Target, 2-amino-4-hydroxy-6-hydroxymethyldihydropteridine diphosphokinase from a Chloroflexota bacterium: MGLNGDVYIGLGSNIGDPVKNLKSAISAIAEISDFLVPSSVYVSSAAGFTSQPNFFNAACKIGTTLSPFELLHSLLLIENQLGRSRAFVNSPRLIDLDILLWGDLRLEAPHLRIPHPRLHERGFALAPLLEIDSSLVHPYSHIELRDFYERLPAAEKPLALIV
Starting binder, an 89-residue minibinder: MKNNRRYLVLEIEFLKDQMENSKNNPDGLKVILELMEDIMELFKEILDDDDDDDDDDDDDDDDHVSDEELYELFKEFKELFKKVKKSQQ

Backbone model:
């Protein structure tokens, strides 16, 4: 018996060509998914951090027959393959992929925590999720994710890119 | 800490399966070995510091893994890790 509920994956990039990196990752995730619904790309200008590059985020909802650990392993492979630079050893990772939610699943293992433990604190994760489904609820607190998002400071709320 | 042992066991069993299935995939095996190294360090912390709790009662059959079960799983995991790491030379 497989797990019920839709799976939400968060994506982030702030080096190289982040929009291209996000699109490449979404394509790779789609190849291992039964279906995929992406969000827009969001940018965190980091108005208080002028010395740091902009951070770009997206999310996608997928259908999958993979177990949570099988999906984690696939996402780590995608990160490794997309983040491999031939320039030097230990090159920075071009893309971060996280499982944010899996229906109402609660799972806490050394390398896999669902829901993502800081989901409720991260505007850059919440905004793209809420674009896909504004009715999402946190599995532990049963609080709607939009309530967490609305309580965040304005500086923590990213902007959708107009394309 | 002790309530998360079930999921620790599940991740370890997954990693064991993936090591067998990834023998001919160097990129996949590299990812798995990095995760296993983290797990080995976690085992050291669990087994070194909590010896006085190894005779737990049976009130949570699905949610609790005894120190003995963890130790046996660690022994199996350690042997497999050494075997795979050696084969990469």
């Amino acid at each position: 018996m497989g797990l019920n509920g839709d799976v939400y994956i968060g994506l982030g990039s702030n080096i190289g060509d982040p929009v291209k990196n996000l699109k490449s990752a979404i394509s790779a995730i789609a190849e291992i998914s039964d279906f995929l619904v992406p969000s827009s790309v969001y940018v965190s200008s980091a108005a208080g951090f002028t010395s740091q590059p902009n951070f770009f985020n997206a999310a996608c909802k997928i259908g999958t027959t993979l177990s949570p650990f099988e999906l984690l392993h696939s996402l780590l492979l995608i990160e490794n393959q997309l983040g491999r630079s031939r320039a030097f050893v230990n090159s920075p990772r071009l893309i971060d992929l996280d499982i944010l939610l899996w229906g109402d699943l609660r799972l806490e293992a050394p390398h896999l925590r669902i829901p993502h433990p800081r989901l409720h604190e991260r505007g850059f994760a919440l905004a793209p999720l809420l674009e896909i489904d504004s009715s999402l609820v946190h599995p532990y607190s049963h609080i709607e994710l939009r309530d967490f998002y609305e309580r965040l400071p304005a500086a923590e709320k990213p902007l959708a890119l107009i394309v | 800490m002790k309530n998360n042992r079930r999921y620790l066991v599940l991740e370890i069993e997954f990693l064991k399966d993936q090591m067998e299935n990834s023998k001919n995939n160097p990129d996949g095996l590299k990812v798995i070995l990095e995760l296993m190294e983290d797990i080995m360090e976690l085992f050291k912390e669990i087994l070194d510091d909590d010896d006085d709790d190894d005779d737990d009662d049976d009130d949570d059959d699905d949610d609790h893994v005894s120190d003995e079960e963890l130790y046996e799983l660690f022994k199996e995991f350690k042997e497999l890790f050494k075997k795979v790491k050696k084969s990469q030379q």

The target is an enzyme of folate biosynthesis. Every structure and every binding effect reported here was computed from models, not measured, and should be read as a prediction.

The starting binder was modelled with two helices against one face of the target. That face combined a helical surface (F69, E70, H73, L76, L77), a strand segment (L107, E108, A109) and a loop (R106, P110, H111). From the binder's first helix, Y7 lay against L107, E108 and A109, and its side chain hydrogen-bonded to the backbone of R106. L8 covered P110, and F14 sat against F69, E70 and H73. E11 contacted F69, P110 and H111, with hydrogen bonds to both the side chain and the backbone of H111. From the second helix, V31 met L76 and L77, L35 met L76 and H111, I39 met P110 and H111, and L42 met P110. D38 hydrogen-bonded to H111. This design was the first baseline; each variant below was built from the baseline of the moment and compared with it.

The first variant carried I39→T, in the binder's second helix. Once this substitution was made, the interaction with the target was predicted to be severely undermined. In the baseline, I39 rested on target residues P110 and H111; with T39, the model no longer placed the binder with confidence. Threonine is smaller and more polar than isoleucine, which probably suited this largely nonpolar contact less well. The baseline was unchanged.

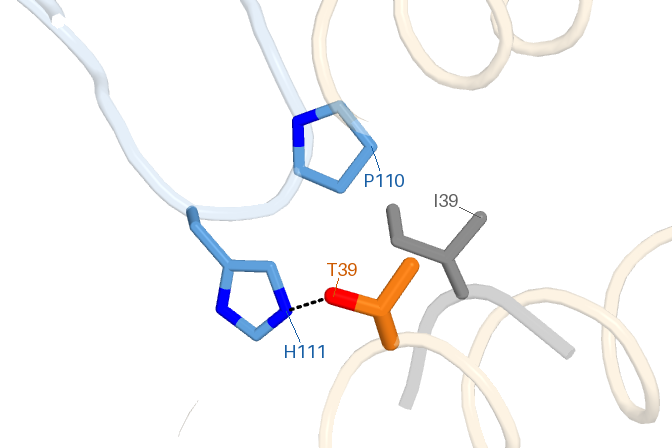
Close-up of I39→T near target residues P110 and H111, with the old side chain in gray, the new one in orange and the target in blue. Dashes in these pictures mark polar contacts in a single prediction; some don't hold up in repeat predictions, and the text doesn't count them.

The next variant carried L35→V, one helical turn before I39. Following this substitution, the binder was predicted to bind the target far more weakly. L35 had filled the space beside target residues L76 and H111, and no reliable placement was modelled with V35. Valine is also nonpolar but shorter, so lost reach is a plausible reason. The starting design remained the baseline.

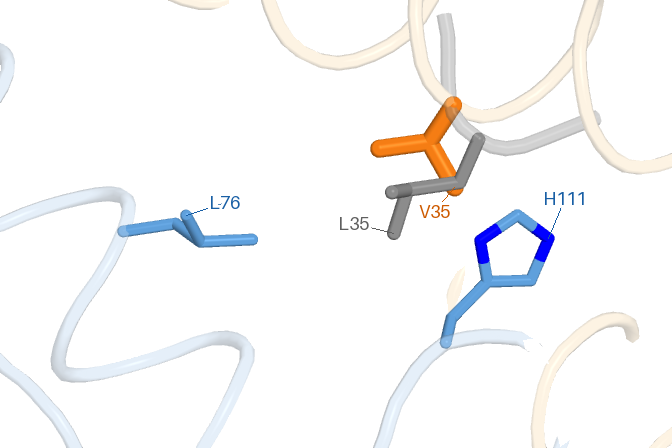
Close-up of L35→V near target residues L76 and H111.

Q18→N was then tested, toward the end of the binder's first helix. As for its effect, the variant was predicted to bind the target far more loosely. Q18 had made only slight contact with target residue H73, and the model with N18 gave no trustworthy pose. Asparagine keeps the amide group on a shorter side chain, but so small a contact does not explain so large a predicted loss. The baseline stood.

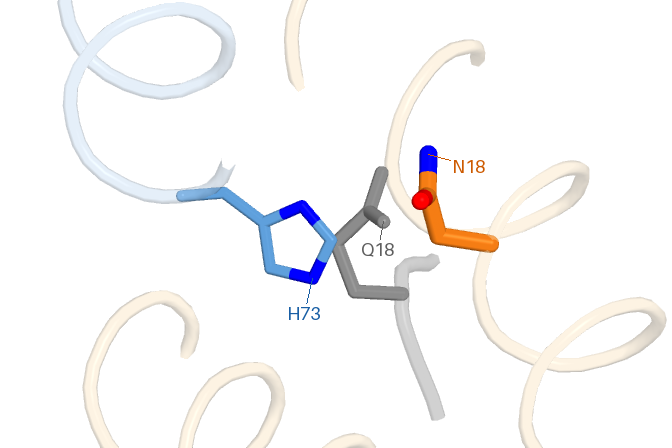
Close-up of Q18→N near target residue H73.

Two substitutions were combined in the following variant: Q18→Y in the first helix and I32→Q in the second. Relative to the baseline, the affinity of this binder for the target was predicted to be far lower. Q18 and I32 had each only grazed target residue H73, and neither Y18 nor Q32 had a dependable modelled position. The old contacts do not account for the result, and the two changes cannot be separated. The baseline was kept.

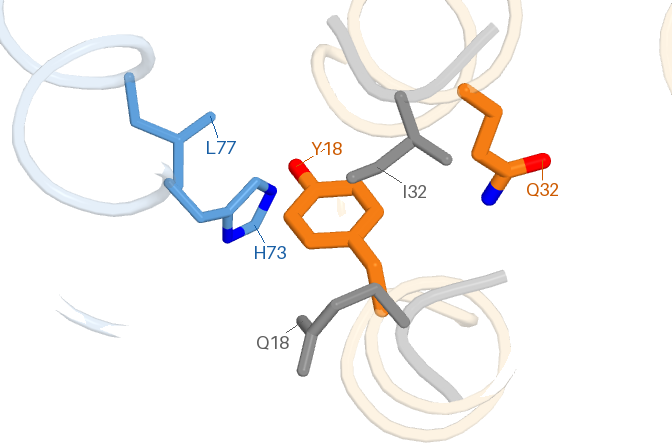
Close-up of Q18→Y and I32→Q near target residues H73 and L77, with the variant laid onto the earlier design's pose.

Another paired variant carried V31→A and I39→V, both in the second helix. Next to the baseline, it was predicted to bind the target much worse. V31 had covered target residues L76 and L77, while I39 had covered P110 and H111; confidence in the binding pose was lost with A31 and V39. Both new side chains are nonpolar but smaller, so reduced packing may have contributed, though the share of each substitution is unknown. The baseline did not move.

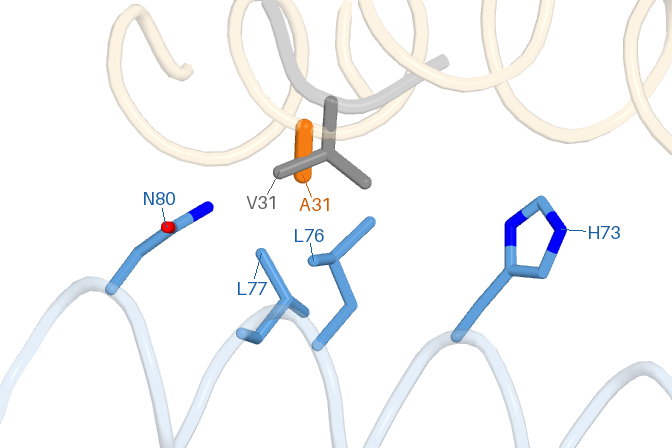
Close-up of V31→A near target residues H73, L76, L77 and N80.

V31 was changed again in a variant that paired V31→L with S22→K, the latter near the end of the first helix. Once both substitutions were made, the interaction with the target was predicted to be severely undermined. V31 had packed against target residues L76 and L77, whereas S22 had made only a marginal contact with H73. Neither L31 nor K22 was confidently placed. Leucine is nonpolar like valine, and lysine adds length and positive charge, but the contacts do not show which change mattered. The starting design was still the baseline.

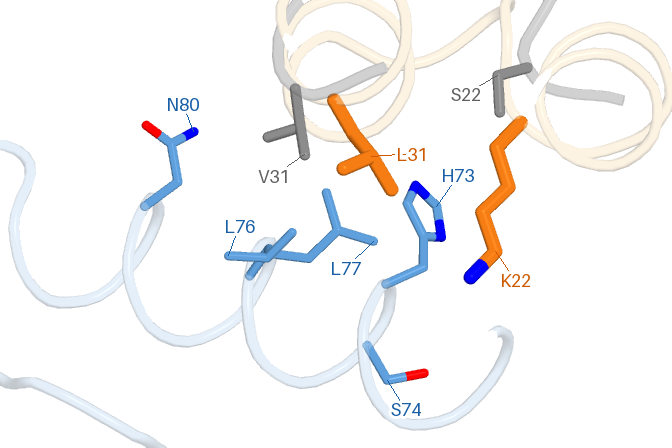
Close-up of V31→L and S22→K near target residues H73, S74, L76, L77 and N80, with the variant laid onto the earlier design's pose.

The next variant combined D27→L, near the start of the second helix, with L35→G farther along it. Following these substitutions, the binder was predicted to bind the target far more weakly. D27 had lightly touched target residues L77 and N80; L35 had packed against L76 and H111. No firm pose was modelled for the pair. Glycine has no side chain with which to replace leucine's contacts, a likely contributor, although the effect of D27→L was not isolated. The baseline was retained.

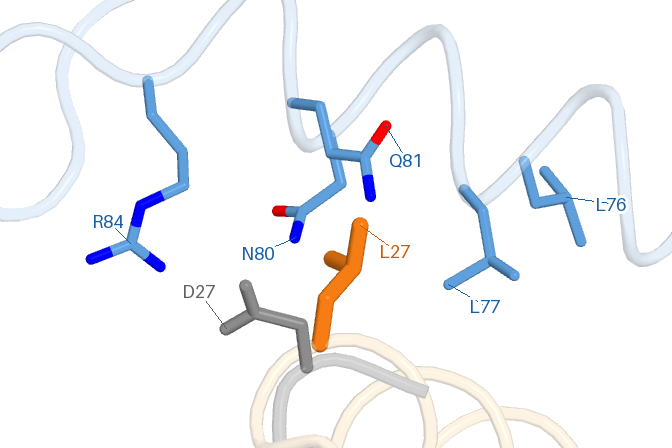
Close-up of D27→L near target residues L76, L77, N80, Q81 and R84, with the variant laid onto the earlier design's pose.

F14→Q in the first helix was paired with L42→D in the second. As for the combined effect, the variant was predicted to bind the target far more loosely. F14 had lain against target residues F69, E70 and H73, and L42 against P110; the model gave Q14 and D42 no settled place at the interface. Both substitutions exchanged a nonpolar side chain for a polar or charged one, which plausibly disfavored these contacts, but their contributions remain mixed. The baseline stayed in place.

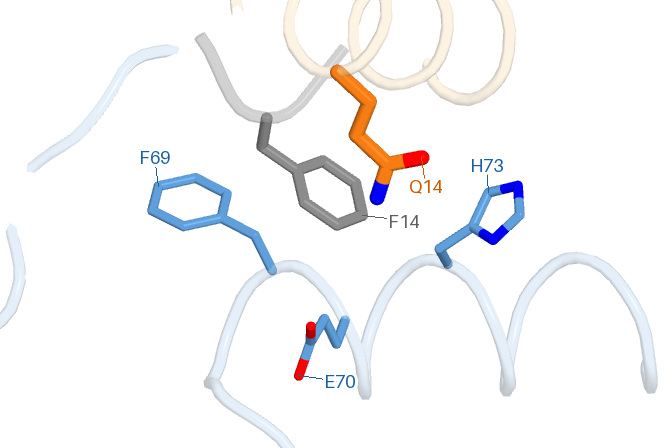
Close-up of F14→Q near target residues F69, E70 and H73.

G28→S was made near the start of the second helix. Relative to the baseline, the affinity of this binder for the target was predicted to be higher. G28 had come only lightly against target residues H73 and L77; S28 was modelled with a hydrogen bond to H73. Serine supplies a small polar side chain where glycine has none, and this probably helped. The variant with S28 became the new baseline.

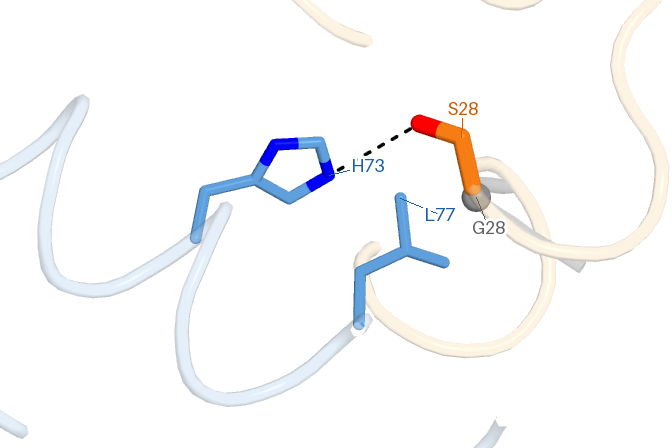
Close-up of G28→S near target residues H73 and L77.

From that baseline, E11→S was made in the middle of the first helix. Next to the baseline, the variant was predicted to bind the target much worse. E11 had contacted target residues F69, P110 and H111 and hydrogen-bonded to both the backbone and the side chain of H111. With S11, the binding pose could not be modelled confidently. Serine is polar but much shorter and uncharged, so it may have been unable to replace that set of contacts. The baseline with S28 was kept.

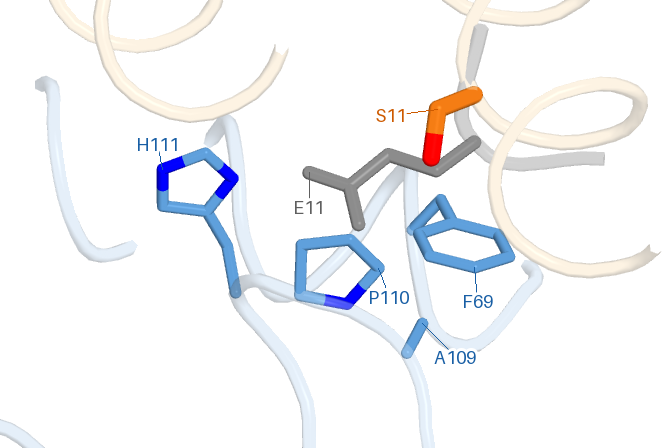
Close-up of E11→S near target residues F69, A109, P110 and H111, with the variant laid onto the earlier design's pose.

E11 changed again in a variant that joined E11→P to L8→N, one turn earlier in the same helix. Once these substitutions were made, the interaction with the target was predicted to be severely undermined. L8 had packed against target residue P110, while E11 had held its contacts with F69, P110 and H111. Neither new residue was placed reliably. Proline cannot supply glutamate's side-chain hydrogen bonds and tends to disrupt helices, a likely source of trouble, but the effect of L8→N was not separated from it. The baseline was unchanged.

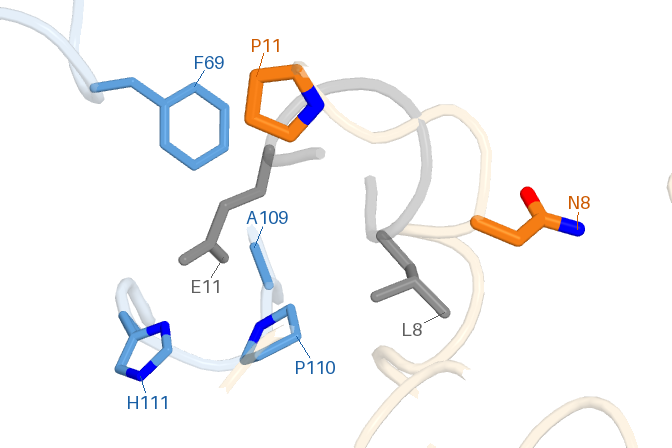
Close-up of E11→P and L8→N near target residues F69, A109, P110 and H111, with the variant laid onto the earlier design's pose.

N4→S was tested in the loop before the first helix. Following this substitution, the binder was predicted to bind the target about as strongly as before. N4 had only brushed target residue E108, and S4 did the same. Both side chains are small and polar, in keeping with the similar result. The variant was not carried forward, and the baseline with S28 remained.

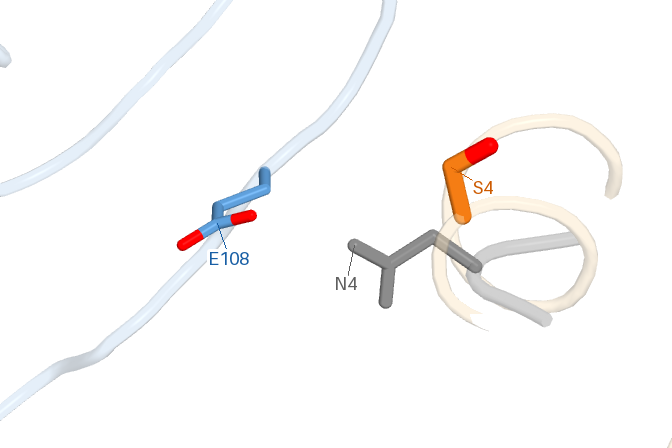
Close-up of N4→S near target residue E108.

The following variant paired Y7→L, at the start of the first helix, with V31→A in the second. As for their joint effect, the variant was predicted to bind the target far more loosely. Y7 had packed on target residues L107, E108 and A109, with a side-chain hydrogen bond to the backbone of R106; V31 had packed on H73, L76 and L77. Neither replacement had a confident modelled pose. Leucine cannot make tyrosine's side-chain hydrogen bond, and alanine is smaller than valine, so either loss could have contributed. The baseline stood.

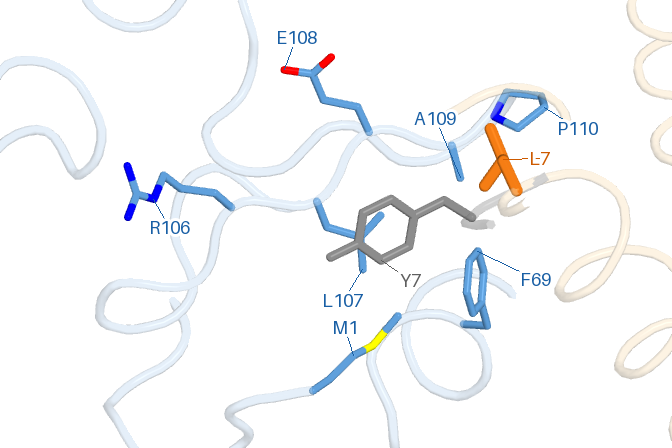
Close-up of Y7→L near target residues M1, F69, R106, L107, E108, A109 and P110, with the variant laid onto the earlier design's pose.

L10→A in the first helix was combined with V31→I in the second. Relative to the baseline, the affinity of this binder for the target was predicted to be higher. Residue 10 touched target residue F69 only slightly before and after the change. V31 had packed on H73, L76 and L77; I31 kept L76 and L77 but not H73. Isoleucine offers a somewhat larger nonpolar surface, yet the listed contacts do not clearly explain the gain, nor do they assign it to either substitution. The variant with A10 and I31, which also kept S28, became the baseline.

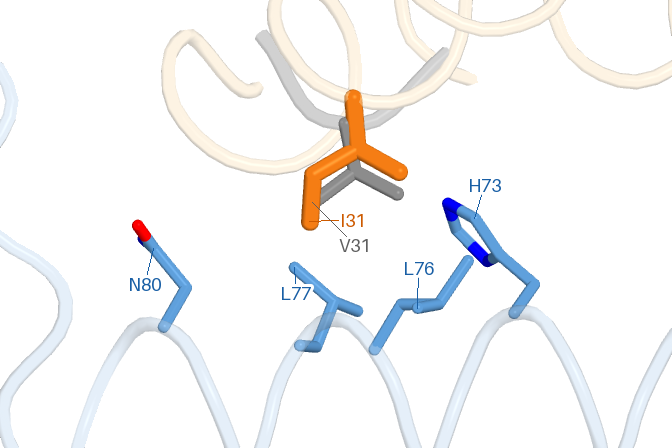
Close-up of V31→I near target residues H73, L76, L77 and N80.

Y7→D was then made at the start of the first helix. Next to the baseline, the variant was predicted to bind the target better. Y7 had packed on target residues L107, E108 and A109 and hydrogen-bonded to the backbone of R106. D7 kept the three packing contacts, and its side chain hydrogen-bonded to the backbone of E108 instead. Elsewhere, binder residue M1 packed on target residue R113, the backbone of K2 hydrogen-bonded to R113, and N3 packed on P110. The smaller, polar aspartate may have favored this arrangement, with the added loop contacts offsetting the loss of the aromatic ring. This variant became the baseline.

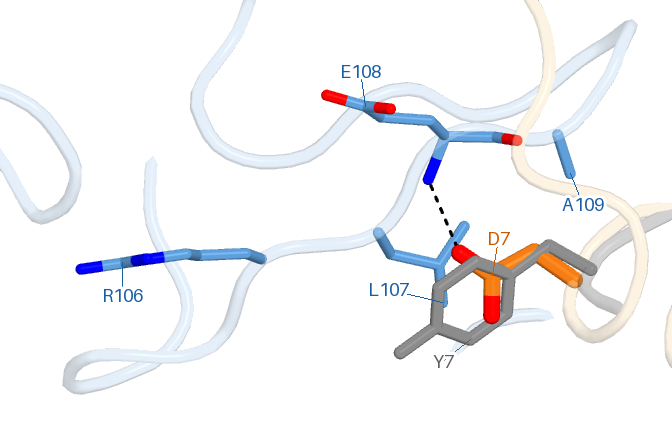
Close-up of Y7→D near target residues R106, L107, E108 and A109.

N3→L was made in the loop that precedes the first helix. Once it was in place, the interaction with the target was predicted to be severely undermined. N3 had packed on target residue P110 and hydrogen-bonded to R113. The binder's L3 instead packed on the target's own L3 and on L107, in a different overall pose. Leucine's nonpolar side chain cannot form the hydrogen bond that asparagine made, which may have helped to destabilize the earlier arrangement. The baseline was not replaced.

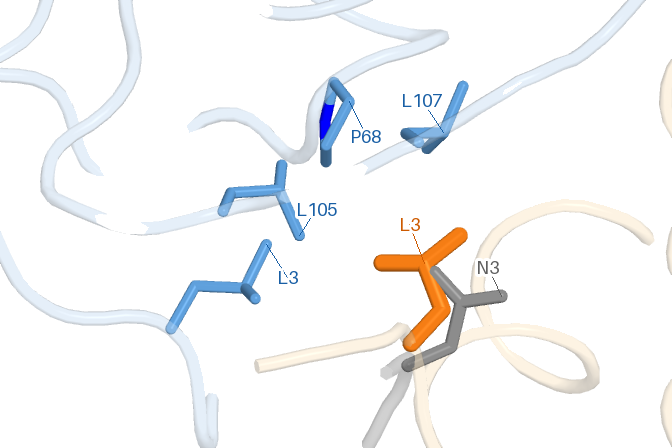
Close-up of N3→L near target residues L3, P68, L105 and L107, with the old binder laid onto the new pose.

The overall best design was therefore the Y7→D variant, which also carried G28→S, L10→A and V31→I. It was predicted to bind far better than the starting binder, and its interface was modelled with confidence. Besides the contacts already described, D27 formed a salt bridge with target residue R84, and the backbones of N4 and E108 hydrogen-bonded.

Best predicted binder: MKNNRRDLVAEIEFLKDQMENSKNNPDSLKIILELMEDIMELFKEILDDDDDDDDDDDDDDDDHVSDEELYELFKEFKELFKKVKKSQQ

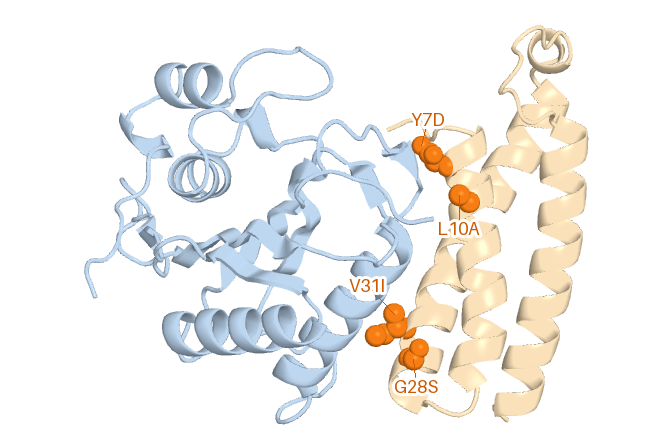
The whole final complex, with the target in pale blue, the binder in pale orange and the side chains that differ from the start as orange spheres.

For this target, the predictions favored a nonpolar second helix on the binder. L35 served the L76 and H111 contact, and even valine was predicted to be much poorer there. I39 served P110 and H111, where threonine alone was disfavored and valine failed only in company with V31→A. At position 31, isoleucine appeared in a better design, while alanine and leucine appeared in much worse ones, but always beside another substitution; isoleucine is thus a reasonable choice, not a proven requirement. F14 and L42 also made nonpolar contacts, and their joint replacement by polar residues was unfavorable.

Polar groups were favored at particular points. E11 was best kept for its hydrogen bonds to H111, and S28 for its hydrogen bond to H73. At position 7, aspartate was preferred to tyrosine, while leucine was tested only alongside V31→A. N3 was best left polar, opposite R113, and position 4 accepted either asparagine or serine. D27 was worth keeping for its salt bridge with R84, although its replacement was never tested alone. Q18 also merited caution: shortening it to asparagine was predicted to be costly, for reasons its slight contact did not reveal. Overall, the predictions advised against trimming the nonpolar contacts at L35 and I39, shortening E11 or making N3 nonpolar.